The starting design is a 122-residue nanobody (VHH) set against a Uma2 family endonuclease from Nostocales, whose sequence here may be a single domain of the protein.

Target: MEYSHSSFNKDLEVKHQVYAAAIIPEYWLINLRTLELMVFRFPTGVGFQSREVFKDGEIRSLAFPDVDISVERLLGI

Starting design: QVQLVESGGGVVQAGGSLRLSCAASGSISSNSIWAWYRQAPGNVRRLVAAIQSSGSYPNYEDSVRGRFTISRDNAENTVSLQMNSLKPEDTAIYYCNVLQSGTSYRGGDSSWGQGTQVTVSS

A model of the two together, with the target as the first chain:
């Protein structure tokens, strides 16, 4: 159903938009179905050279290097 | 381990200019991001500008876009930040950093220098 997918996709889009607006050399995608955080770094004009996938633990963005972000909290688990 | 030394800070009046420089020692990959951060009193350290080691894809925080210019010198293993039209809100300790291919996304020790103080008086 588009509305229930829209609820999960809306949460993903909001978090994606926040991090994309704060950091151009890095952006984050959250897949709520697989419960994974994808982080892209090192833009090349056509994409990113680095892609990493996380399921748990703490991560730091390029924009705020001293701030720990819980991957589980981002994923709602 | 990479060591970083920031320089070029000082006290200037609003509207003035400063040029910061950061020298890195150690082995740095060709696929790295060089960045300037700043930390104002009472705030966390945050990204100001970033550029790839090739000199491509400069990126700026909105509040400094059009006033600051980040540049790379691969031959000298340095990154610079030209700061024009300085404002009191630009007052902070400025740090450089290098994010290299293979750097942990999960944190761990970043090699931060001591930074260089920039103070902009009205």
């Amino acid at each position: 159903m588009e509305y229930s997918h829209s609820s999960f996709n809306k949460d993903l889009e909001v978090k994606h938009q926040v991090y994309a607006a704060a950091i151009i050399p890095e952006y984050w995608l959250i897949n709520l179905r697989t419960l994974e955080l994808m982080v892209f770094r090192f833009p090349t004009g056509v994409g990113f050279q680095s892609r990493e996938v996380f399921k748990d633990g703490e991560i730091r963005s390029l924009a705020f290097p001293d701030v720990d972000i819980s991957v589980e909290r981002l994923l709602g688990i | 381990q990479v060591q970083l030394v920031e320089s070029g800070g000082g006290v200037v009046q609003a509207g003035g200019s400063l040029r910061l420089s950061c020298a890195a020692s150690g082995s740095i990959s060709s696929n790295s991001i060089w960045a300037w951060y700043r930390q104002a009193p009472g705030n966390v350290r945050r990204l100001v500008a970033a550029i790839q080691s090739s000199g491509s894809y400069p990126n700026y925080e909105d509040s400094v876009r059009g006033r600051f210019t980040i540049s790379r010198d691969n031959a000298e293993n340095t990154v610079s930040l030209q700061m024009n039209s300085l404002k009191p809100e630009d007052t902070a300790i400025y740090y450089c950093n290098v994010l290299q291919s293979g750097t942990s996304y999960r944190g761990g020790d970043s090699s931060w220098g001591q930074g260089t103080q920039v103070t902009v008086s009205s």

Residues are numbered sequentially along each chain, not by an antibody scheme. All structures and effects described here are computed predictions, and binding has not been measured.

The nanobody uses both its loops and its framework. CDR1 lies against target F42, and CDR2 meets target P25, P43 and T44. CDR3 reaches across the strand residues V39, R41, S50, E52 and F54 to the target loop around R60. The framework rests along target L62 to D66, with a salt bridge from binder R45 to D66. Each round modifies the baseline, the best design up to that point, and is compared with it.

## Round 1: I33M

Binder I33, in CDR1, packs against target F42. Replacing it with methionine is predicted to improve binding, and I33M joins the baseline.

M33 keeps F42 and also reaches target P25, while binder L47 gains a contact with target L62. The longer, unbranched side chain probably spans the nonpolar surface between the two rings better than isoleucine can.

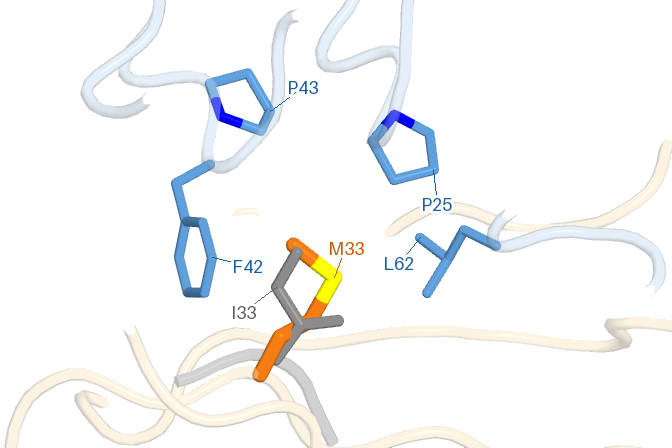
I33M beside target P25, F42, P43 and L62, with the old side chain in gray, the new one in orange and the target's residues in blue. Dashes in these pictures mark polar contacts in a single prediction; a bond that most other predictions lack is treated as absent in the text.

## Round 2: G102R

G102, in the binder's CDR3, has no consistent contact with the target. With arginine there, predicted binding is essentially unchanged, so the baseline stands.

R102 finds no lasting partner either, which suggests the added charge stays in solvent.

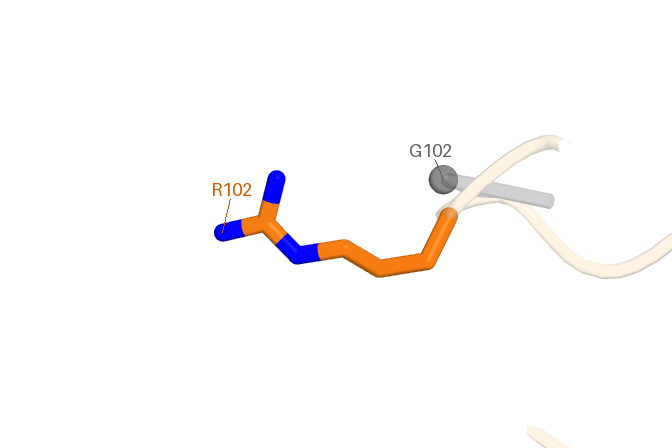
G102R, with no target residue near enough to be drawn.

## Round 3: P58D

Binder P58, in CDR2, only grazes target I23. Aspartate in its place is predicted to impair binding and is not kept.

D58 is just as peripheral, but binder L47 loses target L62 and binder L99 loses target R41. A negative charge may be unwelcome near this nonpolar edge, though the local contacts offer no clear explanation.

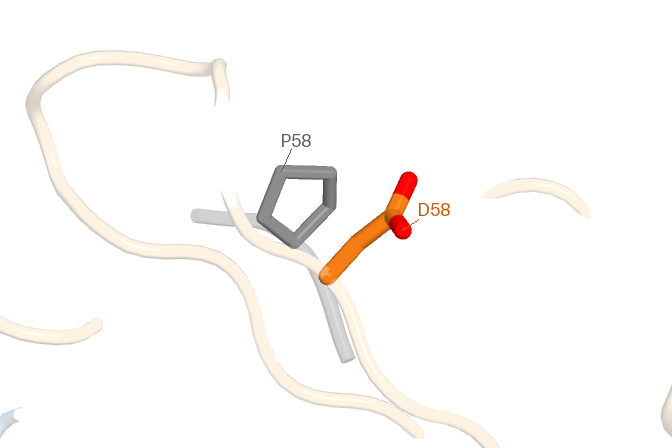
P58D, with no target residue within drawing range.

## Round 4: M33I/G102R/D109G

Binder M33 packs on target P25 and F42, while G102 and D109 in CDR3 make no regular contact. The three replacements together are predicted to impair binding, and the baseline stays.

I33 touches only F42, G109 remains free, and binder L99 loses F42. R102 now forms a salt bridge with target E52, which does not rescue the variant. Undoing round 1 is a likely cause, although D109G is not tested separately.

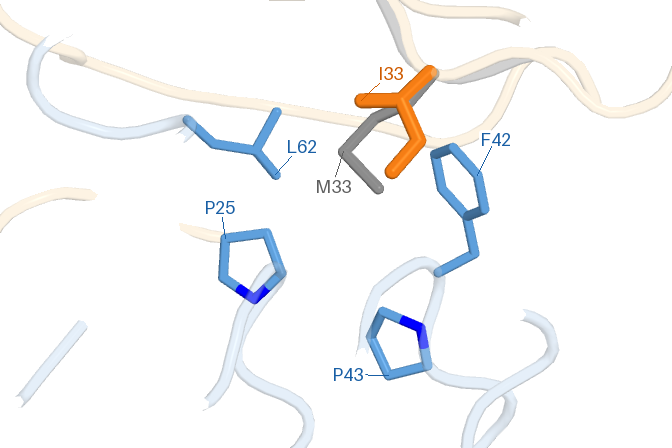
M33I with target P25, F42, P43 and L62.

## Round 5: M33K

Lysine replaces binder M33, which bridges target P25 and F42. This is predicted to impair binding severely, so methionine remains.

K33 holds F42 but not P25, and binder Q52 and L99 lose target F42 and R41 respectively. Lysine is long and flexible like methionine, so the likely problem is its charged tip in a nonpolar site.

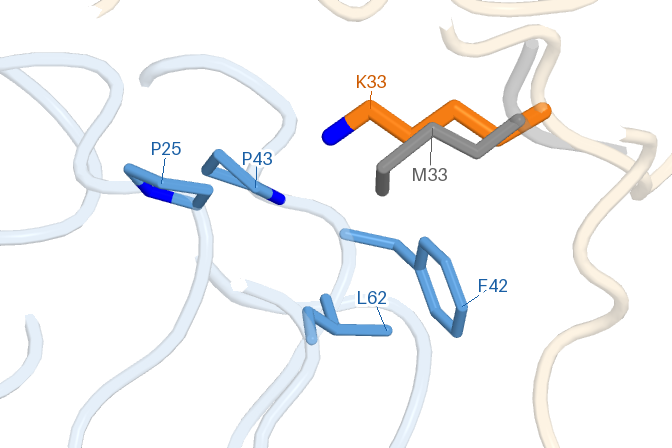
M33K with target P25, F42, P43 and L62.

## Round 6: P58L

Binder P58, at the fringe of target I23, becomes leucine. The replacement is predicted to leave binding about the same and is not carried forward.

L58 also just brushes I23. Binder V44 and S101 pick up target V67 and F42, while the L47 and L99 contacts lost in round 3 disappear again. Those losses alone therefore seem not to explain round 3, and aspartate looks more at fault than the removal of proline.

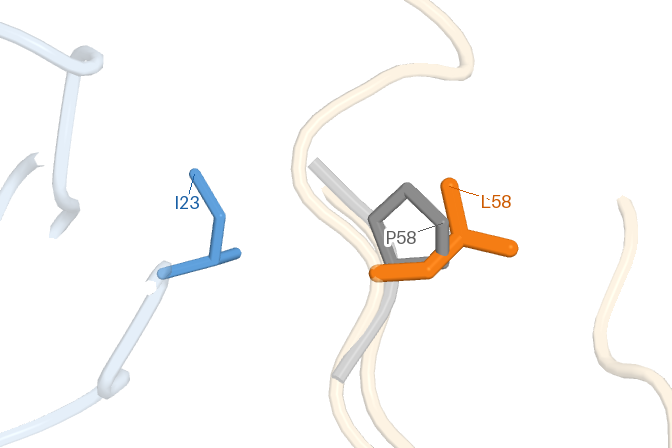
P58L next to target I23.

## Round 7: Y105M

Binder Y105, in CDR3, lies across target V39, R41, E52, F54 and I59. It also hydrogen-bonds to target S50 and pairs backbone to backbone with target R60. Methionine here makes no appreciable difference to predicted binding, and the baseline keeps tyrosine.

M105 retains only R41, I59 and the backbone bond to R60. The ring apparently contributes less than its broad footprint suggests.

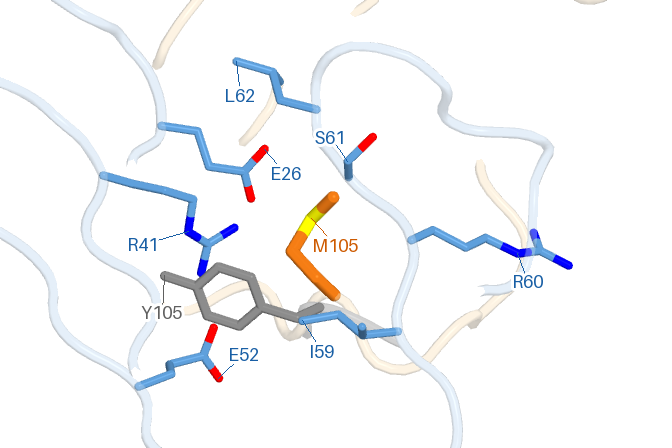
Y105M among target E26, R41, E52, I59, R60, S61 and L62.

## Round 8: Y57H/N59L/R106K

In CDR2, binder Y57 packs on target I23 and T44 and hydrogen-bonds to the T44 backbone. Binder N59 packs on I23 and P25 and bonds to the I23 backbone. In CDR3, R106 rests on target F54 and bonds to the backbones of D56 and E58. The combination is predicted to impair binding and is set aside.

H57 only skims target T44 and G45, L59 keeps its packing without the hydrogen bond, and K106 just reaches target R60. Binder M33, L47 and Q52 also shed contacts. Losing the bonds to the target backbone may be the cost, but no single replacement can be blamed.

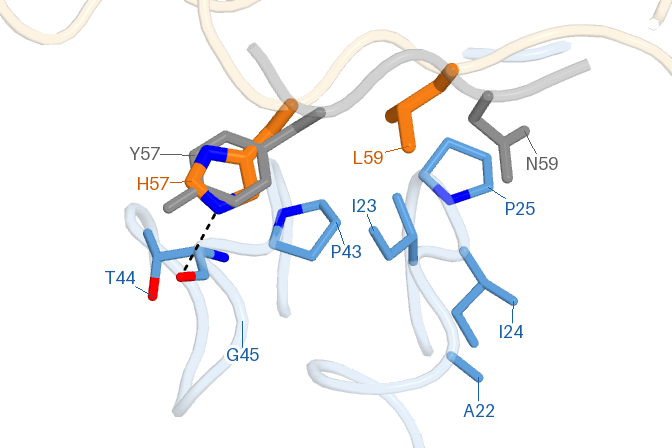
N59L and Y57H with target A22 to P25 and P43 to G45.

## Round 9: R106T

Threonine replaces binder R106, which contacts target F54 and the D56 and E58 backbones. Predicted binding holds level, leaving the baseline as it is.

T106 gives up those interactions and only brushes target E58 and R60. The arginine's bonds may be exposed enough for water to substitute, which points toward the CDR2 replacements as the trouble in round 8.

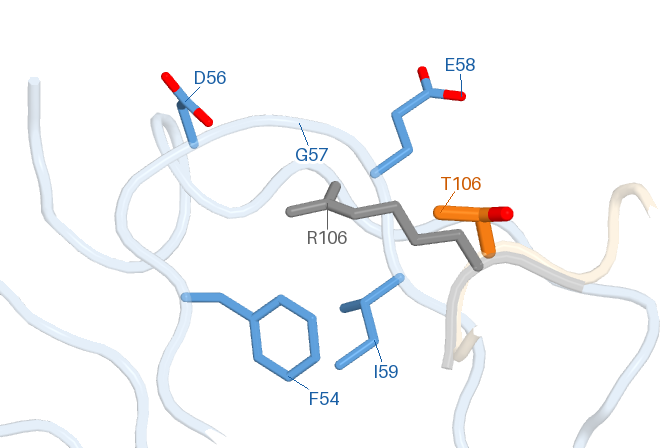
R106T beside target F54 and D56 to I59.

## Round 10: N31S

In the baseline, binder N31 in CDR1 has only glancing contact with target F42 and Q49. Serine is predicted to have little effect on binding and is not adopted.

S31 still grazes F42. Exchanging small polar residues at the rim probably leaves little to gain or lose.

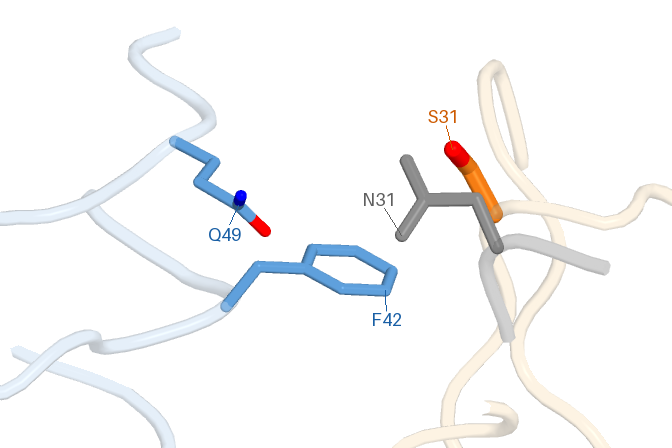
N31S near target F42 and Q49.

## Round 11: Y57L/P58I/L99Q

Binder Y57 packs on target I23 and T44 and bonds to the T44 backbone, and P58 skirts I23. L99, in CDR3, packs on target R41, F42 and L62. Replacing all three is predicted to impair binding greatly, and none is kept.

L57 packs on I23 and P43 without the hydrogen bond, and I58 stays marginal. Q99 keeps F42 and L62 but loses R41, and binder L47 loses L62. Since position 58 tolerates leucine, the likelier causes are the missing tyrosine and a polar amide among nonpolar neighbours.

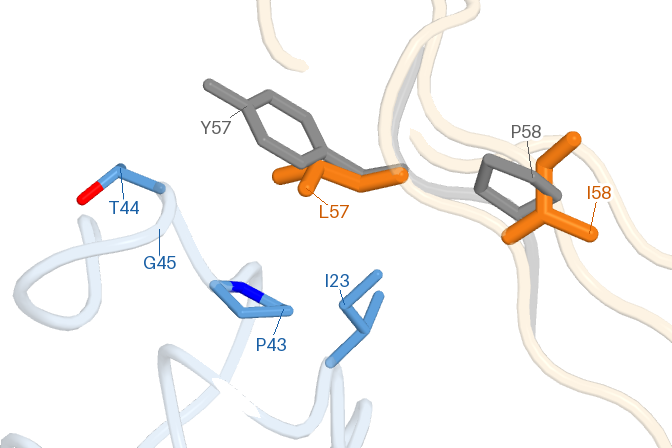
Y57L and P58I with target I23, P43, T44 and G45.

## Round 12: M33N/Q52M/S101Q

All three binder residues border target F42. M33 packs on it and on P25, Q52 packs on it and bonds to the target P43 backbone, and S101 touches it lightly. The set is predicted to impair binding, so the baseline is retained.

N33, M52 and Q101 all pack on F42, and N33 bonds to target Q49. However, the P25 contact and the P43 bond are gone, as is binder L99's contact with target R41. These losses plausibly outweigh the gains, though their shares are unknown.

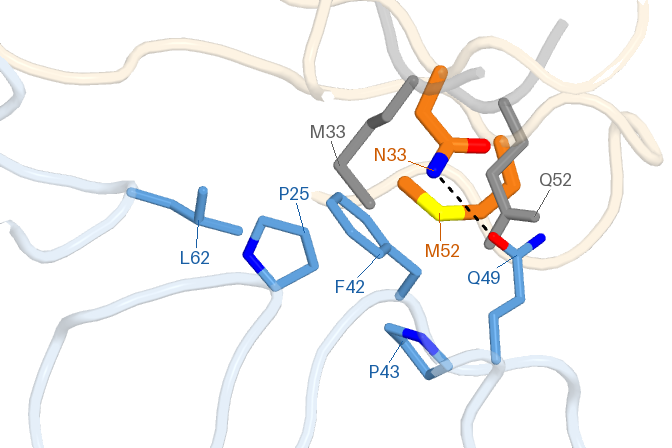
Q52M and M33N with target P25, F42, P43, Q49 and L62.

## Round 13: Y105E

Glutamate replaces binder Y105, which covers the target surface from V39 and R41 to F54 and I59 and pairs with the R60 backbone. The prediction shows no real change in binding, and tyrosine stays.

E105 packs on target E52 and F54, and its backbone bonds to target R41. Binder R106 takes over the R60 pairing, S101 gains target F42, and L99 loses R41. CDR3 seems able to rearrange around quite different side chains here.

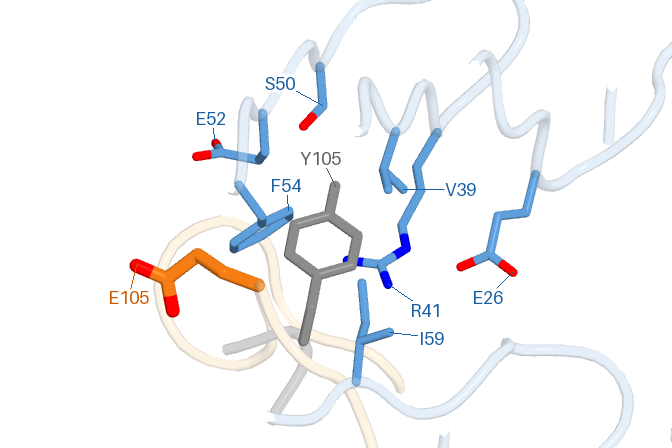
Y105E among target E26, V39, R41, S50, E52, F54 and I59.

## Round 14: S32G/L99E/Y105L

Binder S32 lightly touches target F42, L99 packs on target R41, F42 and L62, and Y105 spreads over the target strands. These replacements are predicted to impair binding sharply and are dropped.

G32 has no stable contact, and E99 only grazes the leucine's partners. L105 keeps much of the tyrosine's packing and the backbone bond to target R60. Binder M33 trades target P25 for L62, which binder L47 loses. Given the tolerance at 105, a charge at 99 is the leading suspect, although glycine could also loosen CDR1.

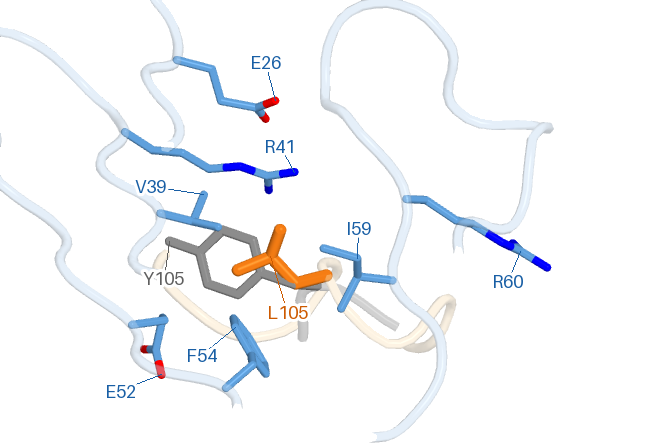
Y105L among target E26, V39, R41, E52, F54, I59 and R60.

## Round 15: N59D

Binder N59 packs on target I23 and P25 and hydrogen-bonds to the I23 backbone. Its acidic counterpart, aspartate, is predicted to impair binding, so asparagine stays.

D59 makes only faint contact with either residue, and binder L47, Q52 and L99 lose packing too. The shape is nearly the same, but aspartate cannot donate a side-chain hydrogen bond. That probably matters here, and leucine in round 8 lacks the same ability.

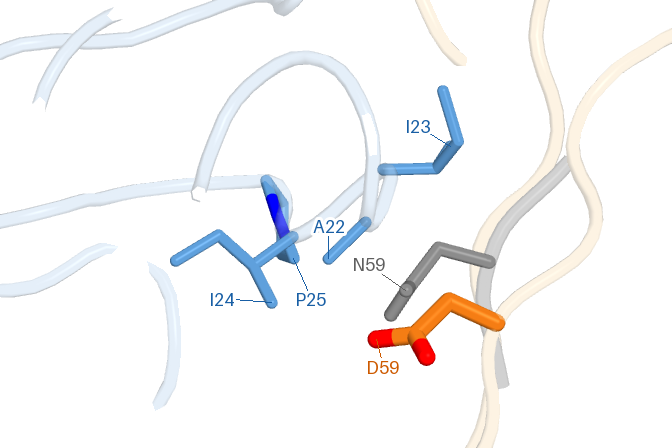
N59D beside target A22, I23, I24 and P25.

## Round 16: M33E/Y57H/R106F

Binder M33 contacts target P25 and F42, Y57 holds target I23 and T44, and R106 meets target F54, D56 and E58. This variant is predicted to impair binding heavily, and the baseline is unchanged.

The complex cannot be placed reliably, so the new contacts are unknown. A charge at 33 would be consistent with round 5, but the other replacements may contribute.

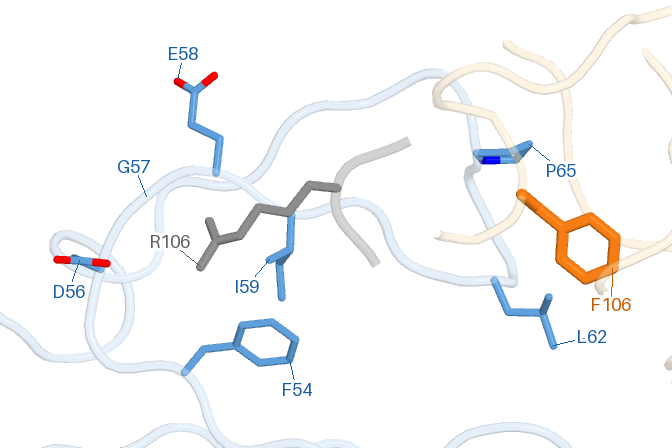
R106F, with the variant laid onto the earlier design's pose, near target F54, D56 to I59, L62 and P65.

## Round 17: M33F/P58F/R106L

Binder M33 sits on target P25 and F42, P58 is at the edge of target I23, and R106 lies on target F54 while bonding to the neighbouring loop. The three nonpolar replacements are predicted to impair binding and are not taken up.

The nanobody shifts position. F33 packs on target F42 and P43 but misses P25, F58 has no steady partner, and L106 packs on target R60. Binder Q52 loses F42, Y57 loses I23, and L47 moves from L62 to I23. A rigid ring at 33 may fit poorly, though the shift makes attribution uncertain.

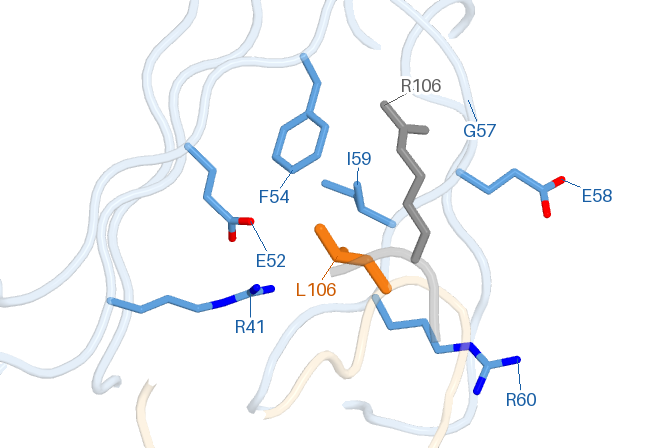
R106L with target R41, E52, F54 and G57 to R60.

## Round 18: S101M/T103S/S104G

In the binder's CDR3, S101 just touches target F42, while T103 and S104 have no persistent contact. Together the replacements are predicted to improve binding, and all three enter the baseline.

M101 packs on target F42, Q49 and S50, the S103 backbone bonds to target R41, and G104 brushes R41 and R60. Binder Q52 also gains a hydrogen bond to Q49. Methionine may fill unused space while the smaller neighbours let the loop settle closer, but their contributions are not separated.

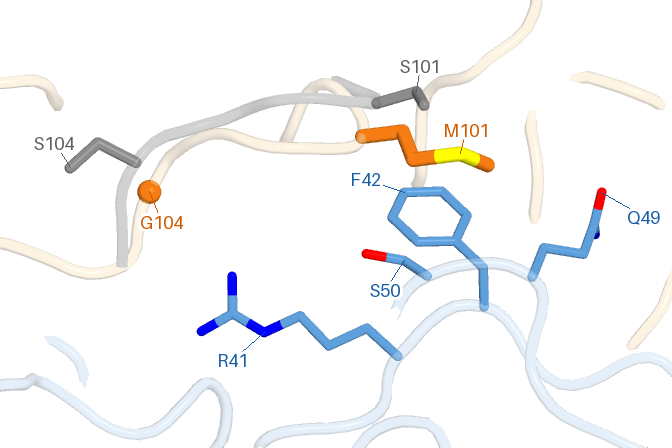
S101M and S104G with target R41, F42, Q49 and S50.

## The final design and what the target favors

The best design overall carries I33M/S101M/T103S/S104G. It is predicted to bind much better than the starting design, with moderate confidence in the modelled interface.

Final design: QVQLVESGGGVVQAGGSLRLSCAASGSISSNSMWAWYRQAPGNVRRLVAAIQSSGSYPNYEDSVRGRFTISRDNAENTVSLQMNSLKPEDTAIYYCNVLQMGSGYRGGDSSWGQGTQVTVSS

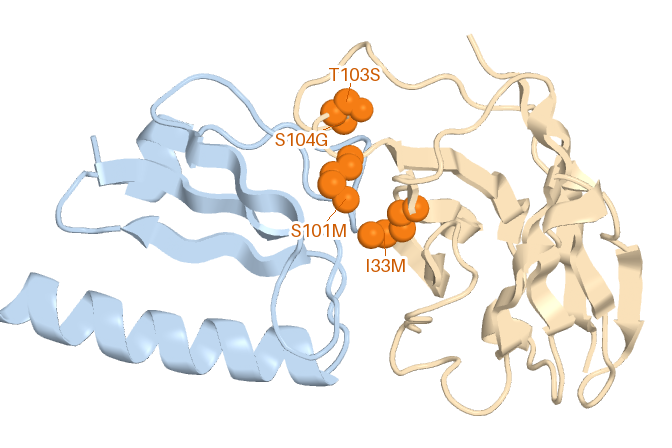
The whole final complex, with the target in pale blue, the binder in pale orange and the side chains that differ from the start as orange spheres.

The predictions favor flexible, nonpolar side chains around target P25, F42 and L62. Methionine at binder 33 has the most direct support. Leucine at 99, and methionine at 101 accompanied by S103 and G104, are supported only by combined replacements.

In CDR2, the predictions favor side chains that hydrogen-bond to the target backbone: N59 to I23 and, less certainly, Q52 to P43 and Y57 to T44. Binder framework residues Y37, V44 to L47 and W112 cover target L62 to D66, but they are never varied, so their preferences are unknown.

Binder positions 31, 102, 105 and 106 tolerate the single replacements tried, despite the extensive contacts of the last two. The changes to avoid are a charge at 33, aspartate at 58 or 59, and probably a polar or charged residue at 99.